Interviewer: The target is a DUF1292 domain-containing protein from Paenibacillaceae: MKTPSLDDVKPLSILKEVFGEEVLLEDETGASEAQRILAEFEVDGVRYAVLQSHRMKREDETALYHIVTDEQGELQLAEVPDDDEWETILELYDEMTVSFDE

The starting binder is a nanobody: QVQLVESGGGVVQPGRSLRLSCAASGSTHSIDQMGWYRQAPGKQRELVASINLIGDYTNYADSVKGRFTISRDNSKNTMYLQMNSLKPEDTAVYYCYAKIFILLLPSARLYGRYWGQGTQVTVSS

The predicted pose of the binder on its target:
């Protein structure tokens, strides 16, 4: 199975076209926190978004999600439960931040 | 992208009325909340009025209560602001906004706020 590289990445702007550069995340307790949309991209037909709050930025952390649609075509985000996928895609994102400044 | 297009602004005399409209189009999802902010020169942008998806919960700034009425027609994705008894201090650029959500499975939600380009309301004698 091929490990993805920068050549396999297709940039996306699905969330940014709807929301712009920031969104608010409301958690299960009702608390809201701003999240920056750092990147969106597709790799091997799977769509991803990278988000970051101010708190996460201070801790040098990011959150990775799948971008999916329900049966009605409405956008949703889902957690990436597979740790190997999560790590592989975030390493690819790190490479992108050097290459995708433009 | 979600586009918000305001209309209905203009120049009016004190005591008169205006009706602002805001039409939403484009890559829309369930719009949870819509509303109006305004910004006078040198002032902070302030909330004027907001309305939820169903239309049964509204919120107004104290300075406009009793004079302004917000409503929405979900079949047209359009929101309205009826502004009665206008005063010179209502002079501002009025911005339509929409709060749009996406479910973050299993139970969180992402919200975004989207802004129109603004429409000038000038109340002068």
């Amino acid at each position: 199975m091929k490990t993805p590289s920068l050549d396999d990445v297709k940039p996306l702007s699905i969330l940014k076209e709807v929301f712009g550069e920031e969104v608010l995340l409301e958690d299960e307790t009702g608390a809201s926190e701003a999240q920056r949309i750092l990147a969106e991209f597709e790799v091997d037909g799977v769509r991803y978004a990278v988000l970051q709050s101010h708190r996460m930025k201070r801790e040098d952390e990011t959150a990775l999600y799948h971008i999916v649609t329900d049966e009605q075509g409405e956008l949703q985000l889902a957690e990436v439960p597979d740790d190997d996928e999560w790590e592989t895609i975030l390493e690819l994102y790190d490479e992108m931040t050097v290459s995708f400044d433009e | 992208q979600v586009q918000l297009v305001e209309s209905g602004g203009g120049v009016v005399q004190p005591g008169r009325s205006l009706r602002l409209s805001c039409a939403a189009s484009g890559s829309t999802h369930s719009i949870d909340q819509m509303g109006w902010y305004r910004q006078a020169p040198g002032k902070q942008r302030e909330l004027v009025a907001s309305i939820n998806l169903i239309g049964d919960y509204t919120n107004y700034a104290d300075s406009v209560k009793g004079r302004f009425t917000i409503s929405r027609d979900n079949s047209k994705n359009t929101m309205y602001l009826q502004m009665n008894s206008l005063k010179p201090e209502d002079t501002a650029v009025y911005y339509c906004y929409a709060k749009i959500f996406i479910l973050l499975l299993p139970s969180a939600r992402l919200y975004g706020r989207y802004w129109g380009q603004g429409t000038q309301v000038t109340v002068s004698s």

All structures and binding outcomes here are computed predictions, not measurements.

Numbering each chain sequentially, the first trial is Ile102→Phe in the binder's CDR3 loop, where isoleucine rests against target Phe19, Leu75 and Gln76. Is this a worse binder than the starting design?

Designer: Yes, it is predicted to bind worse. No reliable pose emerges, so I can only infer that a rigid ring fits this spot poorly.

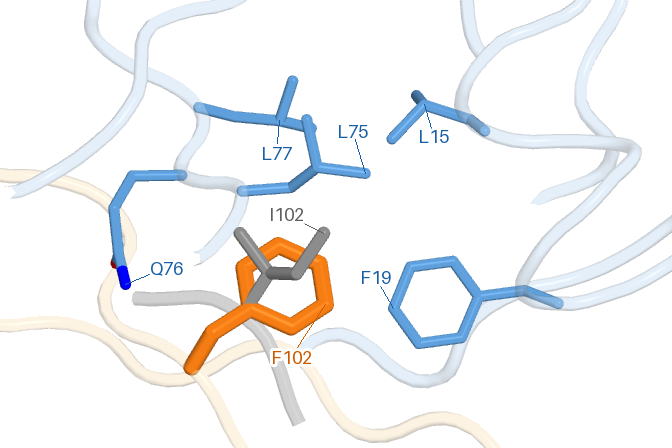
Ile102→Phe, with the old side chain gray, the new one orange, and target residues including Phe19, Leu75 and Gln76 blue. Throughout, dashed lines are the polar contacts of just the one model drawn; some don't hold up in repeat predictions, and the text doesn't count them.

Interviewer: Should Ile102→Gln, replacing that same isoleucine, bind worse than the running best, still the starting design?

Designer: Yes, it should bind worse. Its placement is uncertain, but both substitutions suggest a preference for a compact, nonpolar side chain.

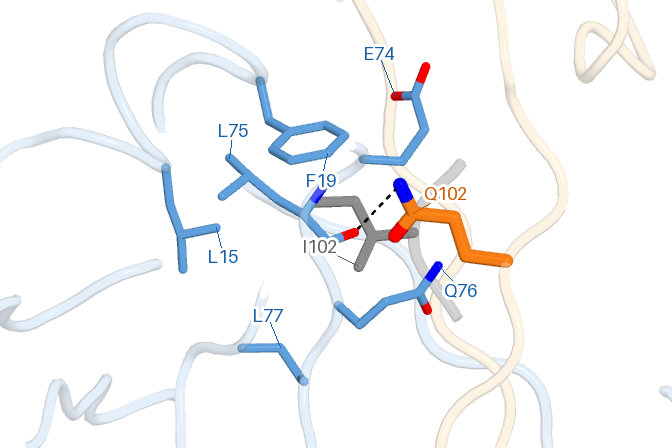
Ile102→Gln beside target Phe19, Leu75 and Gln76.

Interviewer: Tyr111 in CDR3 pairs its backbone with target Leu24, lies against Leu24 and Glu26, and hydrogen-bonds to Glu26. Could Tyr111→Asn weaken the interaction?

Designer: Yes, weakening is predicted. The new contacts are unclear, though asparagine may be less suited to the extended backbone that pairs with a target strand.

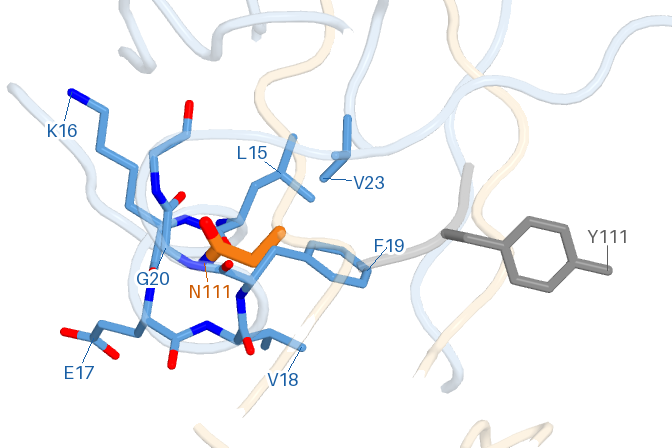
Tyr111→Asn, overlaid on the earlier pose, with target Val18, Phe19 and Val23.

Interviewer: In CDR3, Ser107 hydrogen-bonds to target Glu28, and Arg109 makes a backbone hydrogen bond and a salt bridge with target Glu26. Binder Leu110 nestles among target Val23, Leu25, Leu51 and Leu77, while binder Tyr114 touches target Val18. Would Ser107→Asp, Arg109→Lys, Leu110→Arg and Tyr114→Gln together alter binding?

Designer: Yes, the modelled binding is weaker, with no dependable pose. Arginine among hydrophobic residues, or aspartate near glutamate, could be costly, but neither is isolated.

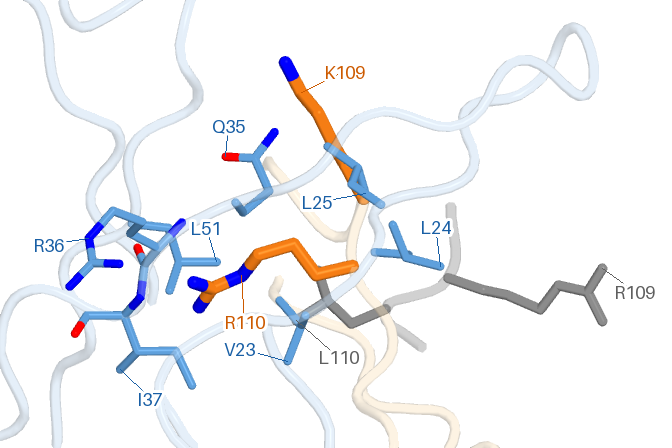
Leu110→Arg and Arg109→Lys, overlaid on the earlier pose, with target Val23, Leu25 and Leu51.

Interviewer: Leu103 in CDR3 touches target Gln76 and bonds to Leu77, backbone to backbone. Characterise the outcome of Leu103→Pro with Arg109→Tyr, which replaces the salt-bridging arginine.

Designer: Predicted binding improves, making this the running best. Proline keeps leucine's contacts, while tyrosine keeps the backbone bond to target Glu26 without the salt bridge. Elsewhere, binder Gln1 and Tyr111 gain hydrogen bonds to target Val18 and Ser32 respectively, and binder Leu105 meets target Gln76. Proline might stiffen the loop, but I cannot credit either change alone.

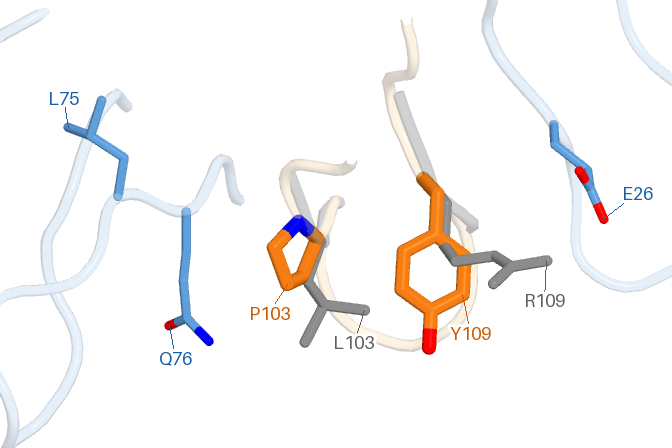
Leu103→Pro and Arg109→Tyr with target Glu26, Leu75 and Gln76.

Interviewer: Binder Leu110 now touches target Phe19, Val23, Leu25, Leu51 and Leu77. Any binding penalty from Leu110→Ser?

Designer: Yes, a large predicted penalty. The pose is unresolved, but small, polar serine probably leaves that hydrophobic patch unfilled.

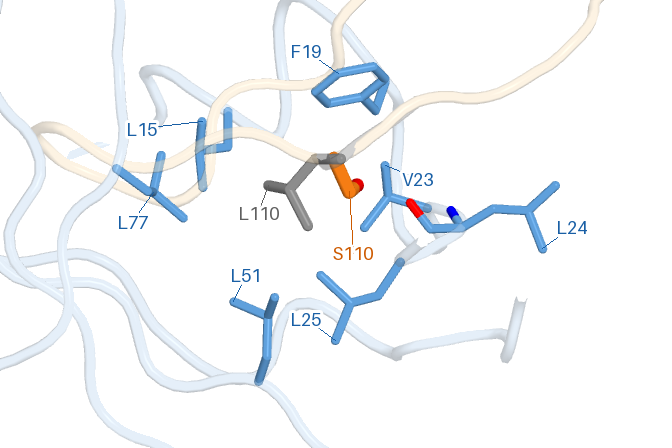
Leu110→Ser, overlaid on the earlier pose, with target Phe19, Val23 and Leu77.

Interviewer: In CDR3, Leu105 touches target Gln76 and Ala78 and bonds to Leu77's backbone, while Gly112 grazes target Phe19. Binder Leu110 fills its patch, and Tyr111 lies along target Leu24 and Glu26. Is the binder worse after Leu105→Val, Leu110→Thr, Tyr111→Phe and Gly112→Ser?

Designer: Yes, it is computed to bind worse, and cannot be placed reliably. Threonine may cover the hydrophobic patch poorly, though any of the four could contribute.

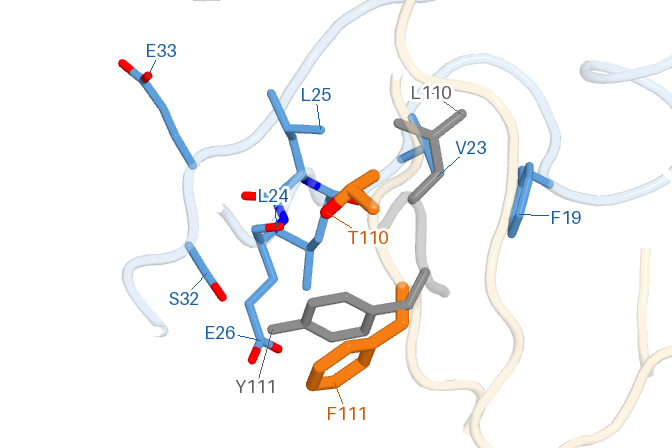
Leu110→Thr and Tyr111→Phe, overlaid on the earlier pose, with target Val23, Leu24 and Glu26.

Interviewer: Ser27 in CDR1 brushes target Glu17 and Val18. Should Ser27→Thr, with Leu110→Tyr, Tyr111→Ser and Gly112→Asp at the sites just described, bind worse than the running best?

Designer: Yes, far worse is the expectation. There is no trustworthy pose to explain it, but replacing three consecutive residues may disrupt both hydrophobic packing and strand pairing.

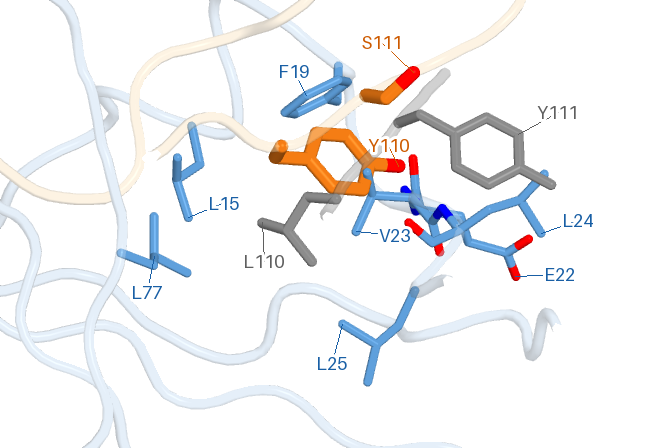
Leu110→Tyr and Tyr111→Ser, overlaid on the earlier pose, with target Phe19, Val23 and Leu24.

Interviewer: Ser30 in CDR1 has no consistent contact with the target. Could Ser30→Phe weaken the interaction?

Designer: Unlikely; it is predicted to strengthen it, and this becomes the running best. The ring settles against target Val18 and Leu75, probably burying more nonpolar surface. Binder Ser27 now touches target Val18 and bonds to its backbone, while binder His29 trades contact with Val18 for a hydrogen bond to target Glu74.

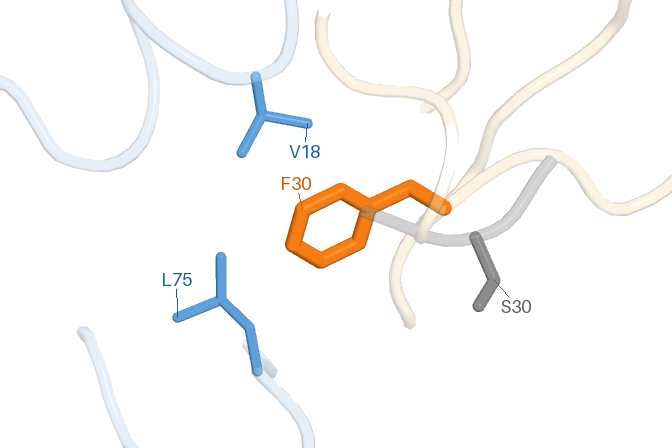
Ser30→Phe with target Val18 and Leu75.

Interviewer: Binder Leu105 now touches target Ala78 and makes backbone bonds with Leu77 and Glu79. Would Leu105→Ile bind any differently?

Designer: No, essentially no differently in the predictions, so leucine stays. Isoleucine keeps those contacts and also touches target Gln76. The backbone bonds may matter more than where the side chain branches.

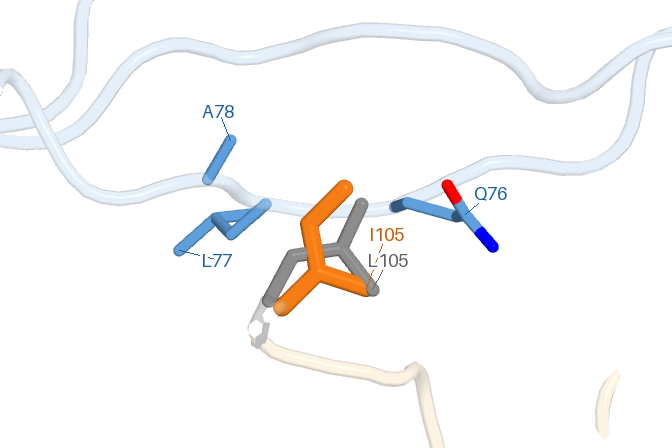
Leu105→Ile with target Gln76, Leu77 and Ala78.

Interviewer: Binder Tyr114 now hydrogen-bonds to the backbone of target Phe19. Characterise the outcome of Tyr114→Ser.

Designer: Predicted binding is impaired. Serine makes no lasting contact, presumably because it is too short to reach. Binder Ser27 also shifts its hydrogen bond from target Val18 to Glu17.

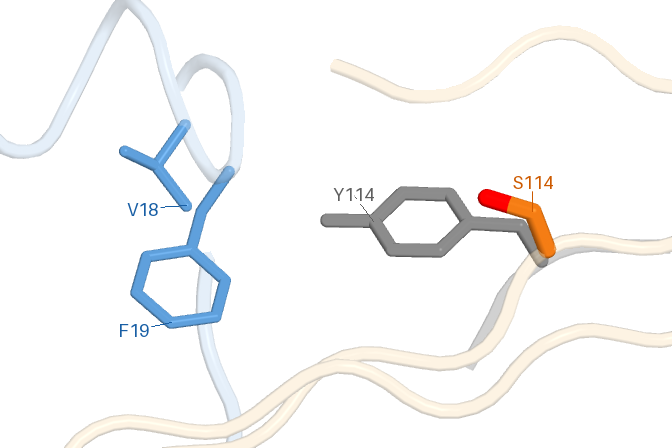
Tyr114→Ser with target Val18 and Phe19.

Interviewer: Any penalty from Phe30→Gln, replacing the binder's ring against target Val18 and Leu75?

Designer: Yes, a predicted penalty. Glutamine keeps Val18 but loses Leu75. Hydrogen bonds rearrange elsewhere, and those to target Glu74 and Glu79 disappear. With serine and glutamine both behind phenylalanine, this site seems to favor a large hydrophobic group.

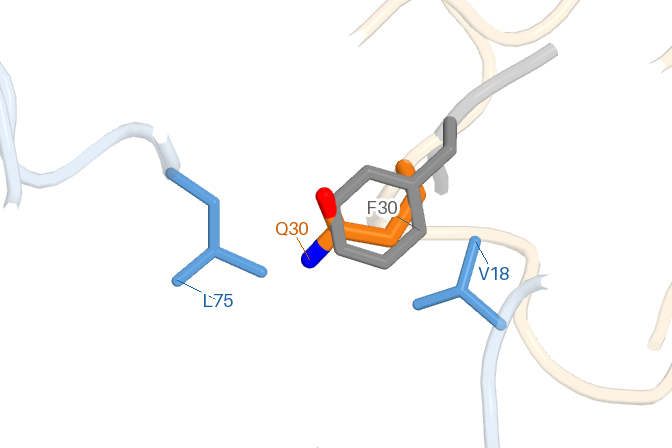
Phe30→Gln with target Val18 and Leu75.

Interviewer: Binder Ser27 holds target Val18, Ser107 skims target Asp27 and Glu28, Tyr109 pairs with target Glu26's backbone, and Leu110 occupies its patch. Is the binder worse after Ser27→Ile, Ser107→Gly, Tyr109→Phe and Leu110→Met?

Designer: Yes, it is predicted to bind far worse, without a clear pose. Losing Ser27's hydroxyl or Leu110's branched shape might matter, but the causes cannot be separated.

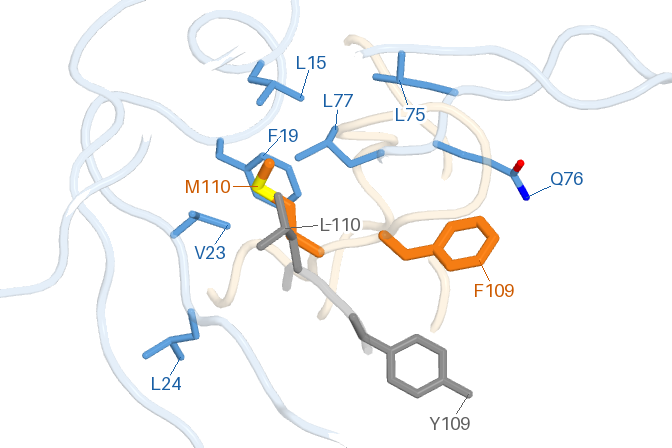
Leu110→Met and Tyr109→Phe, overlaid on the earlier pose, with target Phe19, Val23 and Leu77.

Interviewer: Binder Pro103 touches target Gln76 and bonds to Leu77's backbone. Should the reversal Pro103→Leu bind worse than the running best?

Designer: No, it is expected to bind about the same, and proline stays. Leucine makes the same contacts, which suggests that proline's stiffness adds little in this design.

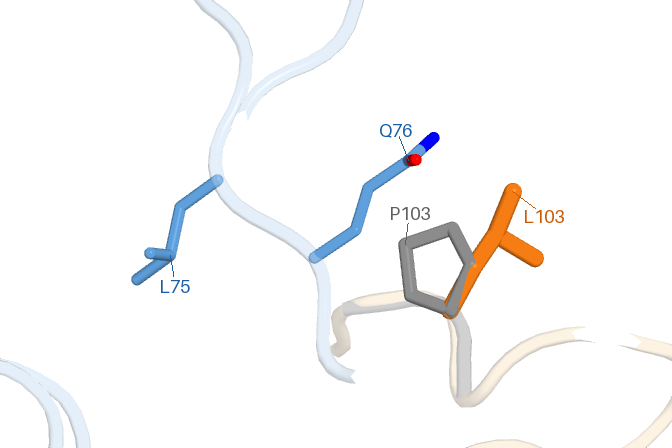
Pro103→Leu with target Leu75 and Gln76.

Interviewer: Binder Leu110 still sits in its hydrophobic patch, and Tyr114 bonds to target Phe19's backbone. Could Leu110→Tyr with Tyr114→Phe weaken the interaction?

Designer: Yes, the predictions say it likely does. Tyr110 loses target Phe19 but reaches target Gln35 and Tyr65, hydrogen-bonding to both. Phe114 touches Phe19 without the hydrogen bond, and binder Leu105 loses its bond to target Glu79. The new bonds may not repay those losses, though neither change is isolated.

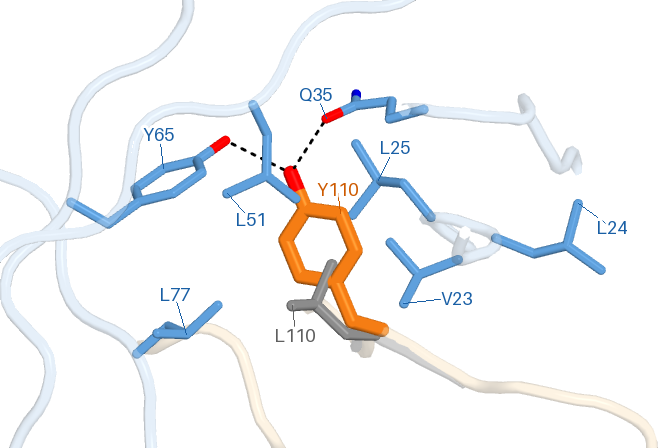
Leu110→Tyr with target Val23, Gln35, Tyr65 and Leu77.

Interviewer: Binder Leu105 runs along target Leu77 to Glu79, and Ala108 grazes target Leu25 to Asp27. Binder Tyr109 pairs with target Glu26, while Tyr111 contacts target Leu24, Glu26 and Ser32. Would Leu105→Ile, Ala108→Gly, Tyr109→Arg and Tyr111→Val alter binding?

Designer: Yes, modelled binding is stronger, and all four enter the running best. Ile105 adds target Gln76, Gly108 remains peripheral, and Arg109 regains its salt bridge with target Glu26. Val111 keeps the backbone bond to target Leu24 and touches Glu26. A positive charge plausibly suits this acidic stretch, but this trial cannot divide the credit.

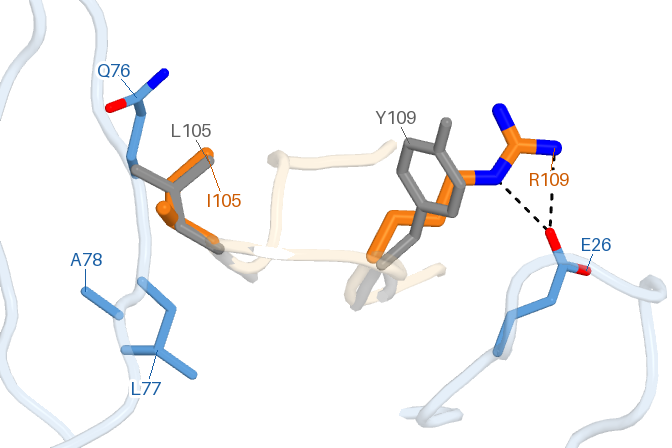
Leu105→Ile and Tyr109→Arg with target Glu26, Gln76, Leu77 and Ala78.

Interviewer: In CDR3, Ile100 rests on target Val18 and Phe19, Ile105 lines target Gln76 to Glu79, and Ser107 and Gly108 lightly touch the area around target Glu28. Characterise Ile100→Arg, Ile105→Leu, Ser107→Arg and Gly108→Leu together.

Designer: Predicted binding is greatly impaired. Arg100 keeps both neighbors and bonds to target Val18's backbone, Arg107 meets target Glu28, and Leu108 meets target Leu25 and Asp27. However, Leu105 loses target Ala78 and Glu79, and binder Gln1 lets go of target Val18 to Gly20. Charge beside a nonpolar patch or lost glycine flexibility could be responsible.

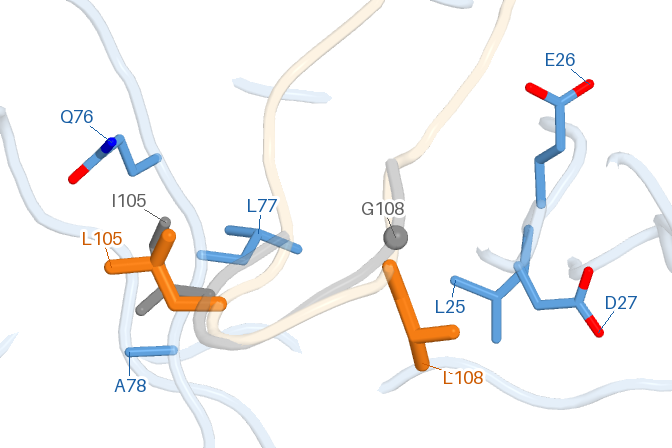
Ile105→Leu and Gly108→Leu with target Leu25, Asp27, Gln76 and Ala78.

Interviewer: Binder Val111 pairs with target Leu24 and touches Glu26. Any penalty from Val111→Tyr?

Designer: Yes, a predicted penalty, so valine stays. Tyrosine keeps the backbone bond, adds packing against target Leu24 and Ser32, and hydrogen-bonds to Ser32, so the contacts don't explain the result. Strand preference might, being high for valine, somewhat lower for tyrosine and low for asparagine.

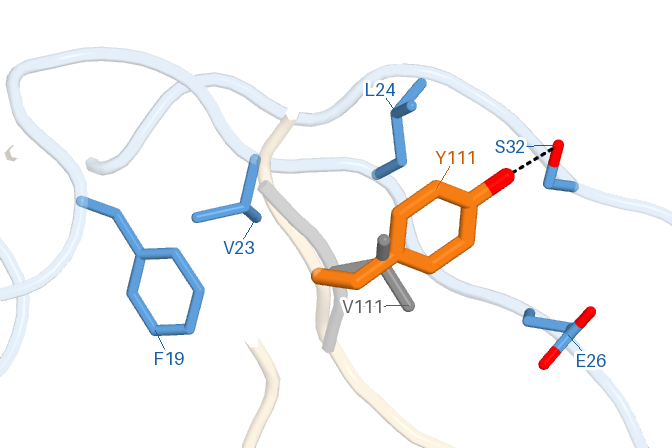
Val111→Tyr with target Leu24, Glu26 and Ser32.

Interviewer: Which design is best overall?

Designer: The one carrying Ser30→Phe, Leu103→Pro, Leu105→Ile, Ala108→Gly and Tyr111→Val, with position 109 back at arginine. It is predicted to bind far better than the start, through a confidently modelled interface: QVQLVESGGGVVQPGRSLRLSCAASGSTHFIDQMGWYRQAPGKQRELVASINLIGDYTNYADSVKGRFTISRDNSKNTMYLQMNSLKPEDTAVYYCYAKIFIPLIPSGRLVGRYWGQGTQVTVSS

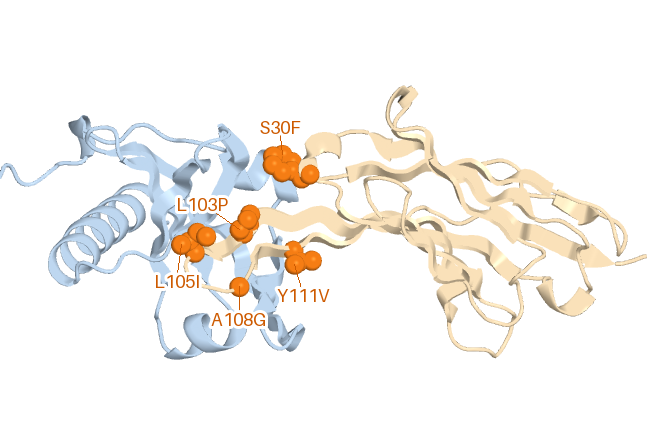
The final complex, with the target pale blue, the binder pale orange, and side chains that differ from the start as orange spheres.

Interviewer: What does this target want from a binder?

Designer: The predictions favor a CDR3 that pairs its backbone with two target strands and fills the hydrophobic surface between them. Binder positions 103 and 105 pair around target Leu77, accepting proline or leucine at 103 and leucine or isoleucine at 105. Positions 109 and 111 pair with target Glu26 and Leu24. Valine is favored at 111, while arginine at 109 offers a salt bridge of uncertain value.

For packing, they favor aliphatic Ile102 and Leu110 on the binder, a phenylalanine at 30 over target Val18 and Leu75, and Tyr114 reaching target Phe19. Binder Ile100 and Leu104 add nonpolar contacts, though neither is changed alone.

They argue against glutamine or phenylalanine at 102, polar side chains at 30, serine at 114 and asparagine at 111. Every variant replacing Leu110 is predicted to bind worse, although only serine is tried alone. Extra contacts by themselves are no sign of better predicted binding.